Interviewer: How does a nanobody grip a site where aromatic side chains lie among small polar residues and exposed backbone? The target is a T9SS type A sorting domain-containing protein from a Poribacteria bacterium.

Target sequence: MICIRECYCMQIKLAKVKPGETVRRDFLMKPECCGQEEVDVFELLDNYPEPSNPETWIPYKLPEDAEVTIRIYSATGQLVRTLNPGRQTAGAYIDKNKAAYWDGRNDEGSKVASGVYFYTLQAGKYTATRKMTLLK

Starting nanobody: EVQLVESGGGLVQPGGSLRLSCAASGGTFSLSIMGWFRQAPGKEREFVAAIFVSDGVTAYADSVKGRFTISADNSKNTAYLQMNSLKPEDTAVYYCAKGDLDNNYDWGQGTLVTVSS

Modelled complex:
């Protein structure tokens, strides 16, 4: 795999060869080959660290471009924080430089109590919810 | 407009069981947070249980964990609260609540549960 200025990859198409035929090789360069993991399903993953103390990263996978919103709820279902990554391209958002980040604070900037929290990711037609534990 | 129809309350002996139902109309049930709250005489309304209908993720107040089970049936737009091992301190008016993801809640009228020997 060769990446030049942009995330382009050289792809070689192989054709079935009969005896006596000349093989043509077509090379295609596609931007998705560099730095981007192929993703075909929507997935909300476990936060890390778990338990958080107090900060945590919320990883996810997008099979298509979408507007992403993450909402964090208390153990009683009260919304405490909304995270807005905004428009995200299809891909995997796993590492700390891509995953959503929560510092353990509510929308007013105050530290929330230790306990159980839930996070819901909404991305276009996709939604999923997972549980996390926060320690202080 | 969201409408919530609660049923299943009544009188029961300690140790008994009841199942509350909350049928919802209006809004999108599959993206809702369905919840049960209760209010005993002279006390503030307190959280009992909630379910994120899209994933079936549940939350419970510590006082009811292991005894109460919340569930939802998308095909009937209905949430349920199965209450087992009931105690006198569970006596209250139980309210169903339906919230969207931004915590805009609609409330039912409540159903009375009385636990007495």
């Amino acid at each position: 795999m060769i990446c030049i200025r942009e995330c382009y990859c050289m792809q070689i198409k192989l054709a079935k060869v009969k005896p006596g035929e000349t093989v043509r090789r077509d090379f295609l360069m596609k931007p998705e080959c560099c730095g981007q993991e192929e993703v075909d399903v929507f997935e909300l993953l476990d936060n890390y660290p778990e338990p958080s103390n107090p900060e945590t990263w919320i990883p996810y996978k997008l099979p298509e471009d979408a507007e992403v919103t993450i909402r964090i709820y208390s153990a009683t279902g009260q919304l405490v924080r909304t995270l807005n990554p905004g428009r995200q391209t299809a891909g995997a958002y796993i590492d700390k430089n891509k995953a959503a980040y929560w510092d353990g604070r509510n929308d007013e900037g105050s530290k929330v109590a230790s306990g159980v929290y839930f996070y819901t990711l909404q991305a276009g037609k996709y939604t999923a919810t997972r549980k996390m534990t926060l320690l202080k | 407009e969201v409408q919530l129809v609660e049923s299943g309350g009544g009188l029961v002996q300690p140790g008994g069981s009841l199942r509350l139902s909350c049928a919802a109309s209006g809004g999108t049930f599959s993206l809702s947070i369905m919840g049960w709250f209760r209010q005993a005489p002279g006390k503030e309304r307190e959280f009992v249980a909630a379910i994120f209908v899209s994933d079936g993720v549940t939350a419970y107040a510590d006082s009811v964990k292991g005894r109460f089970t919340i569930s939802a049936d998308n095909s009937k737009n209905t949430a349920y609260l199965q209450m087992n091992s009931l105690k006198p301190e569970d006596t209250a008016v139980y309210y169903c609540a339906k919230g969207d993801l931004d915590n805009n809640y609609d409330w039912g009228q409540g159903t009375l549960v009385t636990v007495s020997s």

Designer: It has to cover the nonpolar surface while satisfying the polar groups it buries. The target offers Y73, F118 and T127 to K131 on strands, and a loop from S74 to L79. Numbering is sequential along each chain, without an antibody scheme. All structures and binding effects here are computed, and none has been tested experimentally.

Interviewer: With the starting design as the reference, what does N103G in CDR3 do?

Designer: Predicted binding is about the same, so the reference stays. N103 hydrogen-bonds to the backbone of target G77 and L79 and lies against Q78 and L79, whereas glycine only grazes L79. Those contacts seem dispensable, or their loss is offset.

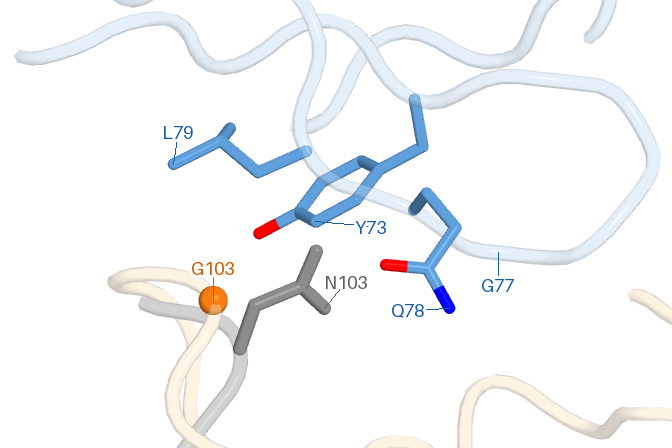
N103G near target G77, Q78 and L79, with the old side chain gray, the new one orange and target residues blue. The close-ups each come from a single predicted structure, whose polar contacts are dashed; the text goes by what most predictions agree on, which may be fewer bonds.

Interviewer: What about D55V in CDR2?

Designer: It ranks far lower. D55 rests against target A128 and T129, hydrogen-bonding to T129, including its backbone. Valine cannot form those bonds and may cover too little surface to compensate, but the variant has no reliable pose to examine.

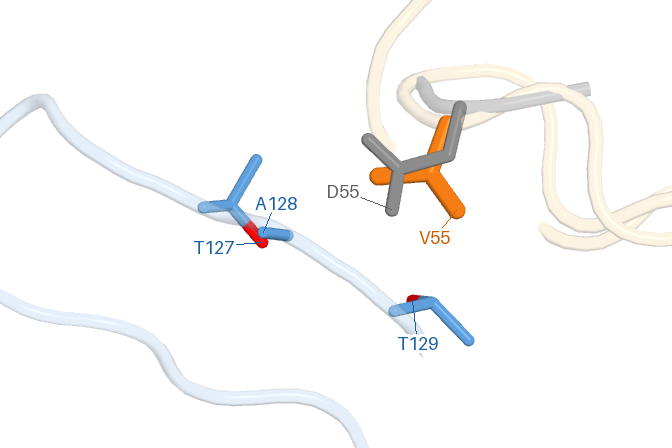
D55V laid onto the reference pose, by target T127, A128 and T129.

Interviewer: And Y105F in CDR3?

Designer: Predicted affinity decreases sharply. Y105 hydrogen-bonds to the backbone of target G77, and phenylalanine lacks the hydroxyl. Keeping the ring without that anchor may be the trouble, though the placement of the variant is uncertain.

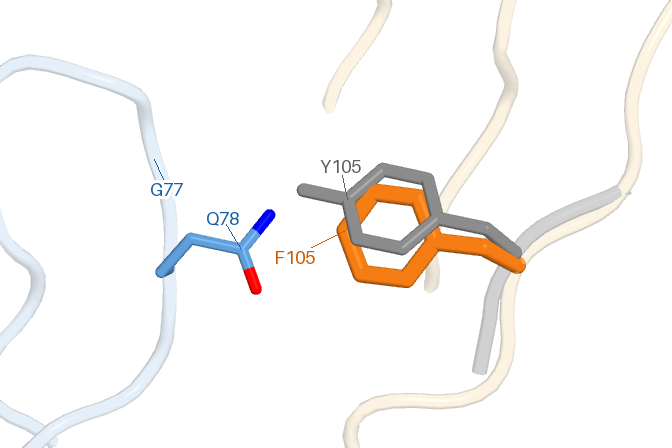
Y105F laid onto the reference pose, near target G77 and Q78.

Interviewer: Suppose N103G is paired with T58P in CDR2?

Designer: The pair ranks much lower, with no dependable pose. T58 only brushes target F118. Since N103G alone is neutral, suspicion falls on proline's backbone restriction, by itself or combined with the glycine.

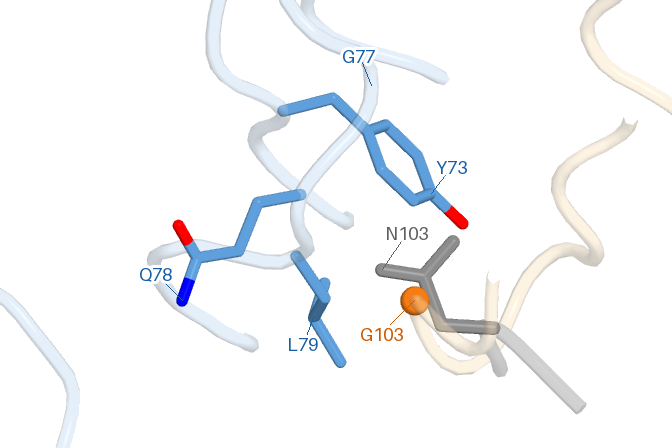
N103G beside target Y73, G77, Q78 and L79.

Interviewer: What happens with S54K in CDR2 and Y105P?

Designer: Predicted binding is far stronger, and this becomes the reference. Position 54 stays peripheral, with lysine just reaching target T127. P105 gives up tyrosine's bond to G77 and nestles against target T76 and Q78.

The pose also shifts. Binder I33 gains target G77 and F118, and framework F37 meets T76 as F47 leaves it. D55 loses its contact with A128 and its bond to the T129 backbone. The compact proline may let the binder settle differently against the loop, but neither substitution is isolated.

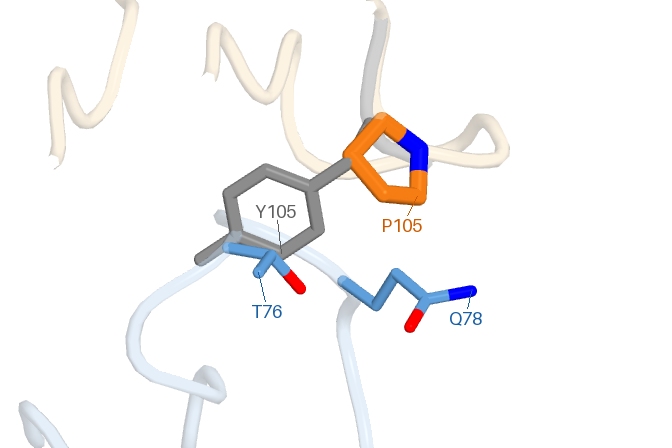
Y105P by target T76 and Q78, with the old binder laid onto the new pose.

Interviewer: How do T58P and N103G fare on this reference?

Designer: Here they are predicted to improve binding, and both are kept. In the shifted pose, N103 only skims target Q78, as does glycine. P58 loses threonine's backbone hydrogen bond to target K131, while neighboring V57 gains contact with that lysine. Proline may help shape CDR2, though the credit belongs to the pair. The same substitutions can have opposite effects in different backgrounds.

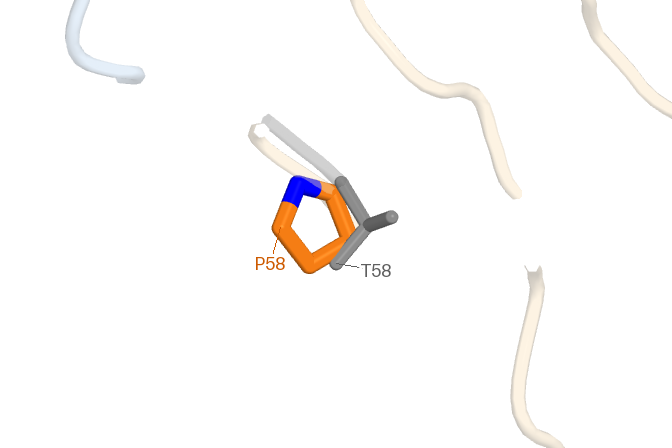
T58P, with no target residue close enough to be drawn.

Interviewer: What follows from I33L in CDR1 with L101F in CDR3?

Designer: The modelled interaction gets much weaker. I33 sits against target G77 and F118, while L101 contacts Y73 and G77 and forms a backbone-to-backbone hydrogen bond with G77. Altered branching or added bulk could spoil this fit, but no convincing pose emerges to tell which.

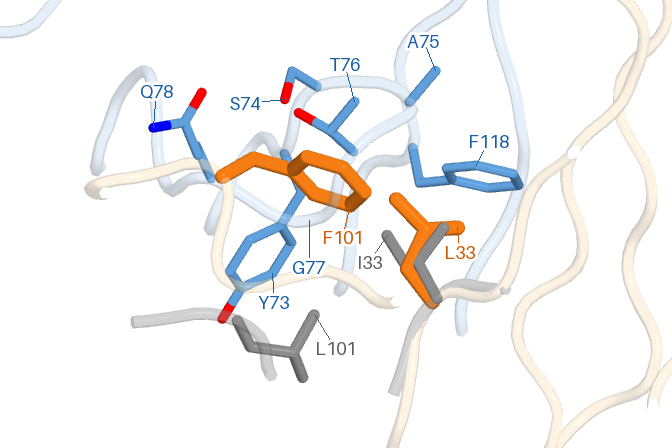
I33L and L101F laid onto the reference pose, near target Y73, G77 and F118.

Interviewer: And I33G alone?

Designer: It ranks far below the reference, again without a trustworthy pose. Glycine removes the side chain that spans target G77 and F118, probably leaving a gap between loop and strand.

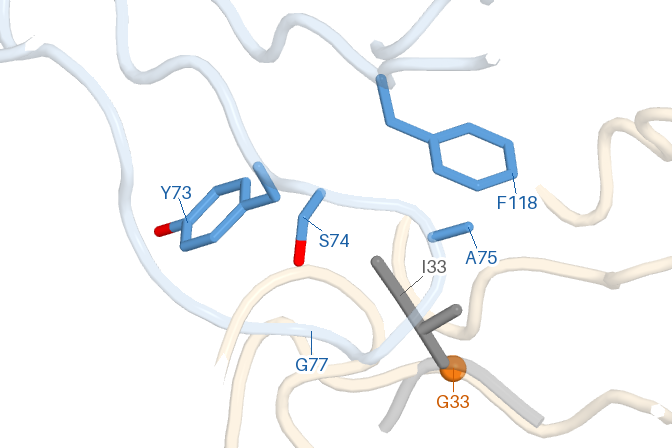
I33G laid onto the reference pose, near target Y73, G77 and F118.

Interviewer: What about I51F with F52Y, both in CDR2?

Designer: They are predicted to impair binding severely, and the pose is unresolved. I51 hardly reaches target F118, whereas F52 lies against Y73, F118 and T129. A hydroxyl might lack a partner there, or the ring at 51 might disturb the nanobody's own packing.

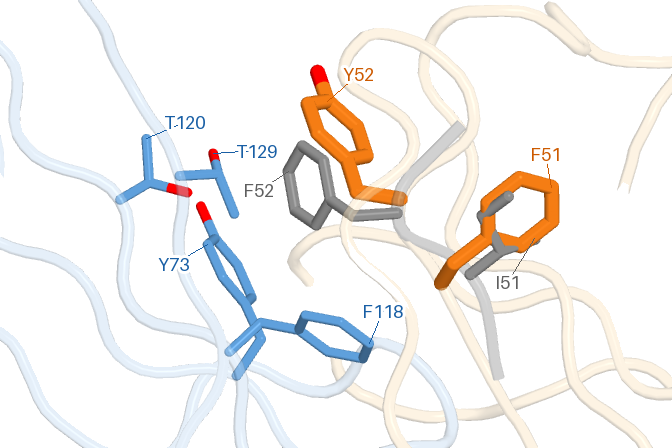
I51F and F52Y laid onto the reference pose, by target Y73, F118 and T129.

Interviewer: How does D55L do alongside N104I in CDR3?

Designer: Predicted affinity decreases greatly. Leucine touches target A128 and T129 but gives up aspartate's hydrogen bonds to T129, including a backbone bond that is present again in this reference. I104 loses asparagine's hydrogen bond to target Q78 and finds no lasting contact. Either loss could matter.

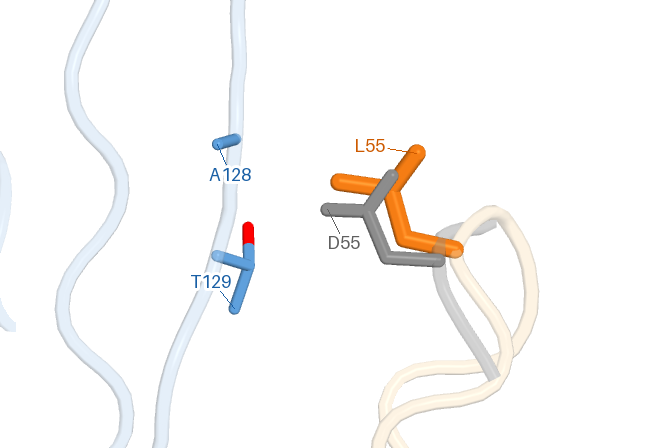
D55L beside target A128 and T129.

Interviewer: What does V57Y in CDR2 do?

Designer: Predicted binding is far weaker. V57 fits against target F118, T129, R130 and K131. Tyrosine is plausibly too large for that space, although the variant cannot be placed with confidence.

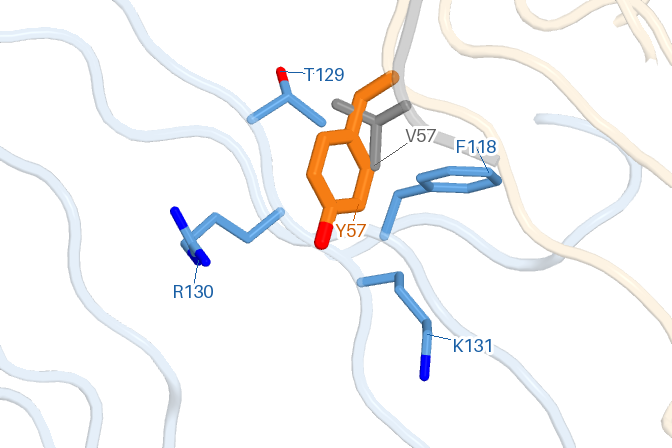
V57Y near target F118, T129, R130 and K131.

Interviewer: And D55T with L101W?

Designer: That combination ranks much lower. Threonine still touches target T129 but loses the hydrogen bonds. W101 keeps Y73 and the backbone bond to G77, adding packing and a backbone bond with target L79, and binder I33 gains Y73. However, V57 loses target K131, A59 loses V116, and N104 loses its bond to Q78. The local gains seem to come at the expense of the wider fit.

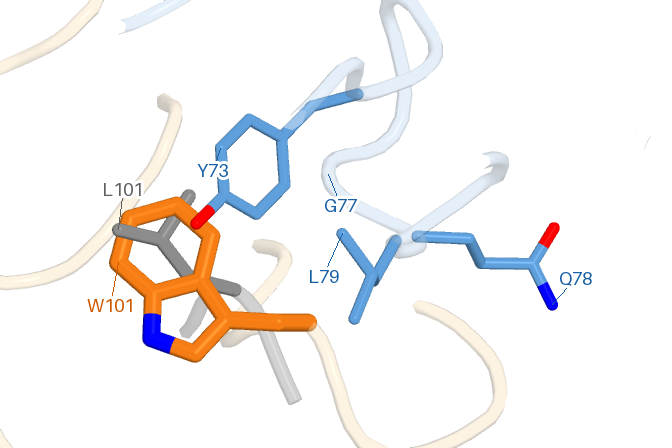
L101W by target Y73, G77, Q78 and L79.

Interviewer: What comes of I51F with G99E in CDR3?

Designer: The modelled interaction gets far weaker, and no credible pose remains. G99 lightly touches target T76 and G77, so glutamate might force bulk and charge against the loop. I51F, whose site only grazes F118, appears in an earlier low-ranking pair too and could be responsible instead.

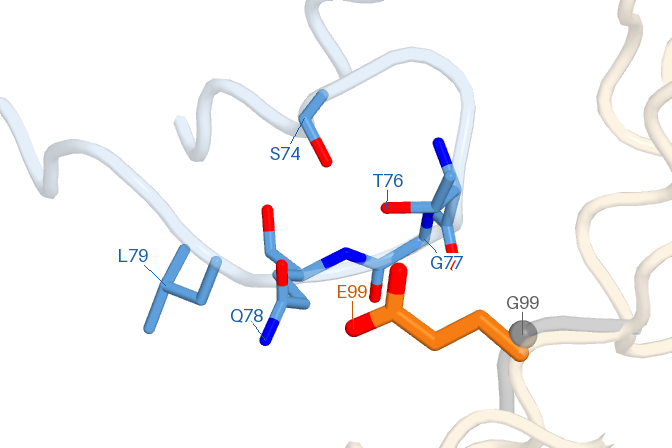
G99E laid onto the reference pose, near target T76, G77 and Q78.

Interviewer: What about D55F?

Designer: Predicted affinity increases, making this the new reference. Phenylalanine gives up the hydrogen bonds to target T129 but spreads across T120, T127, A128 and T129, while binder I33 gains Y73. Threonine methyl groups and alanine offer a nonpolar surface that a flat ring can cover. That breadth may repay the lost bonds where valine, leucine and threonine do not, though valine is in an earlier background and the other two come with second substitutions.

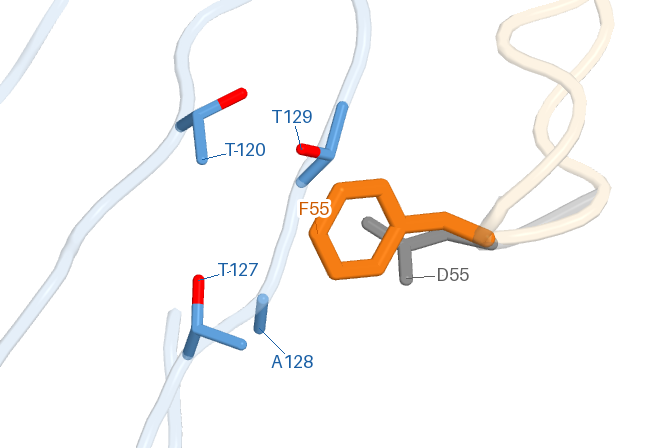
D55F beside target T120, T127, A128 and T129.

Interviewer: And G99P with G103P in CDR3?

Designer: They rank far lower and yield no secure pose. The glycines make only glancing contact, G99 with target T76 and G77, and G103 with Q78. Proline at either position may forbid a backbone shape that CDR3 needs.

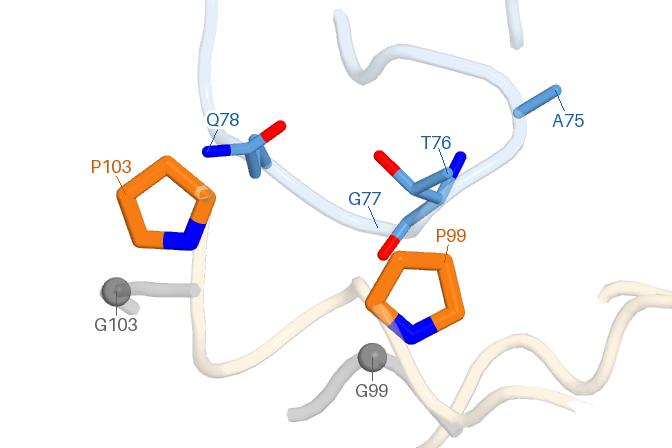
G99P and G103P laid onto the reference pose, near target T76, G77 and Q78.

Interviewer: How does V57N turn out?

Designer: It is predicted to impair binding greatly. Asparagine gains a hydrogen bond to the backbone of target T129 but loses valine's packing against F118, T129 and R130. Together with V57Y, this suggests a need for a compact nonpolar side chain.

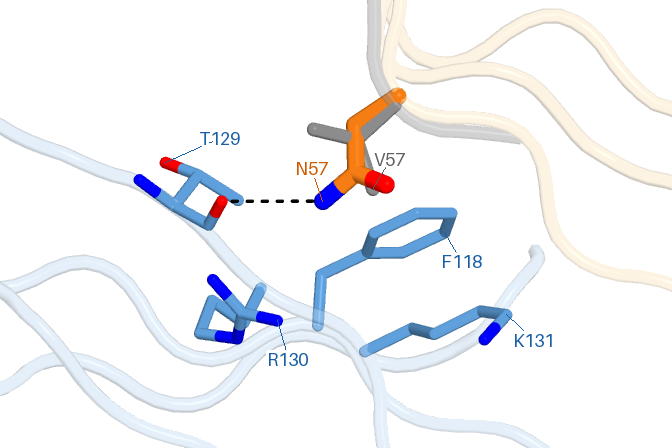
V57N near target F118, T129, R130 and K131.

Interviewer: Which design ranks highest overall?

Designer: The one carrying S54K, D55F, T58P, N103G and Y105P. Its predicted binding is far stronger than that of the starting design, and its interface is modelled with confidence.

Final nanobody: EVQLVESGGGLVQPGGSLRLSCAASGGTFSLSIMGWFRQAPGKEREFVAAIFVKFGVPAYADSVKGRFTISADNSKNTAYLQMNSLKPEDTAVYYCAKGDLDGNPDWGQGTLVTVSS

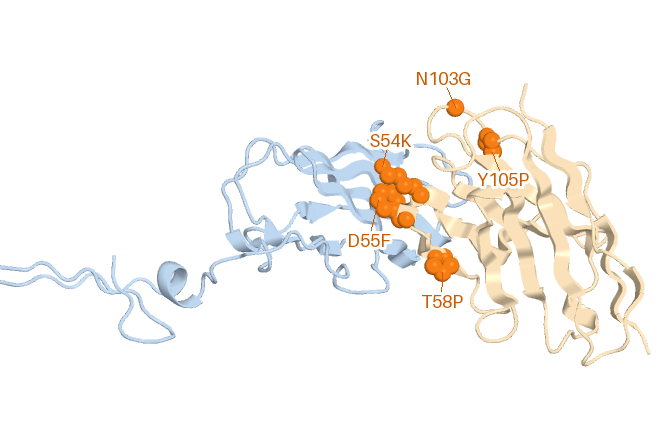
The final complex, with the target pale blue, the binder pale orange and side chains that differ from the start as orange spheres.

Interviewer: So what does this target want from a binder?

Designer: The predictions favor nonpolar side chains of well-matched shape. Binder I33 and F52 cover target Y73 and F118, with A50 and A59 also meeting F118. A compact valine suits position 57, and a broad ring at 55 suits the patch formed by T120 and T127 to T129.

At the target loop, framework F37, F47 and W107 gather around A75 and T76, and P105 rests against T76 and Q78. Binder L101 hydrogen-bonds to G77 through its backbone, and N104 to Q78, though neither bond's value is isolated.

The predictions argue against removing the side chain at 33, putting a bulky or polar residue at 57, or replacing aspartate at 55 with a small nonpolar one. Less certainly, since the evidence comes from pairs, they discourage larger residues at 51, 99 and 101, tyrosine at 52, and prolines in place of the CDR3 glycines. Here, an added hydrogen bond is no substitute for close packing across the site.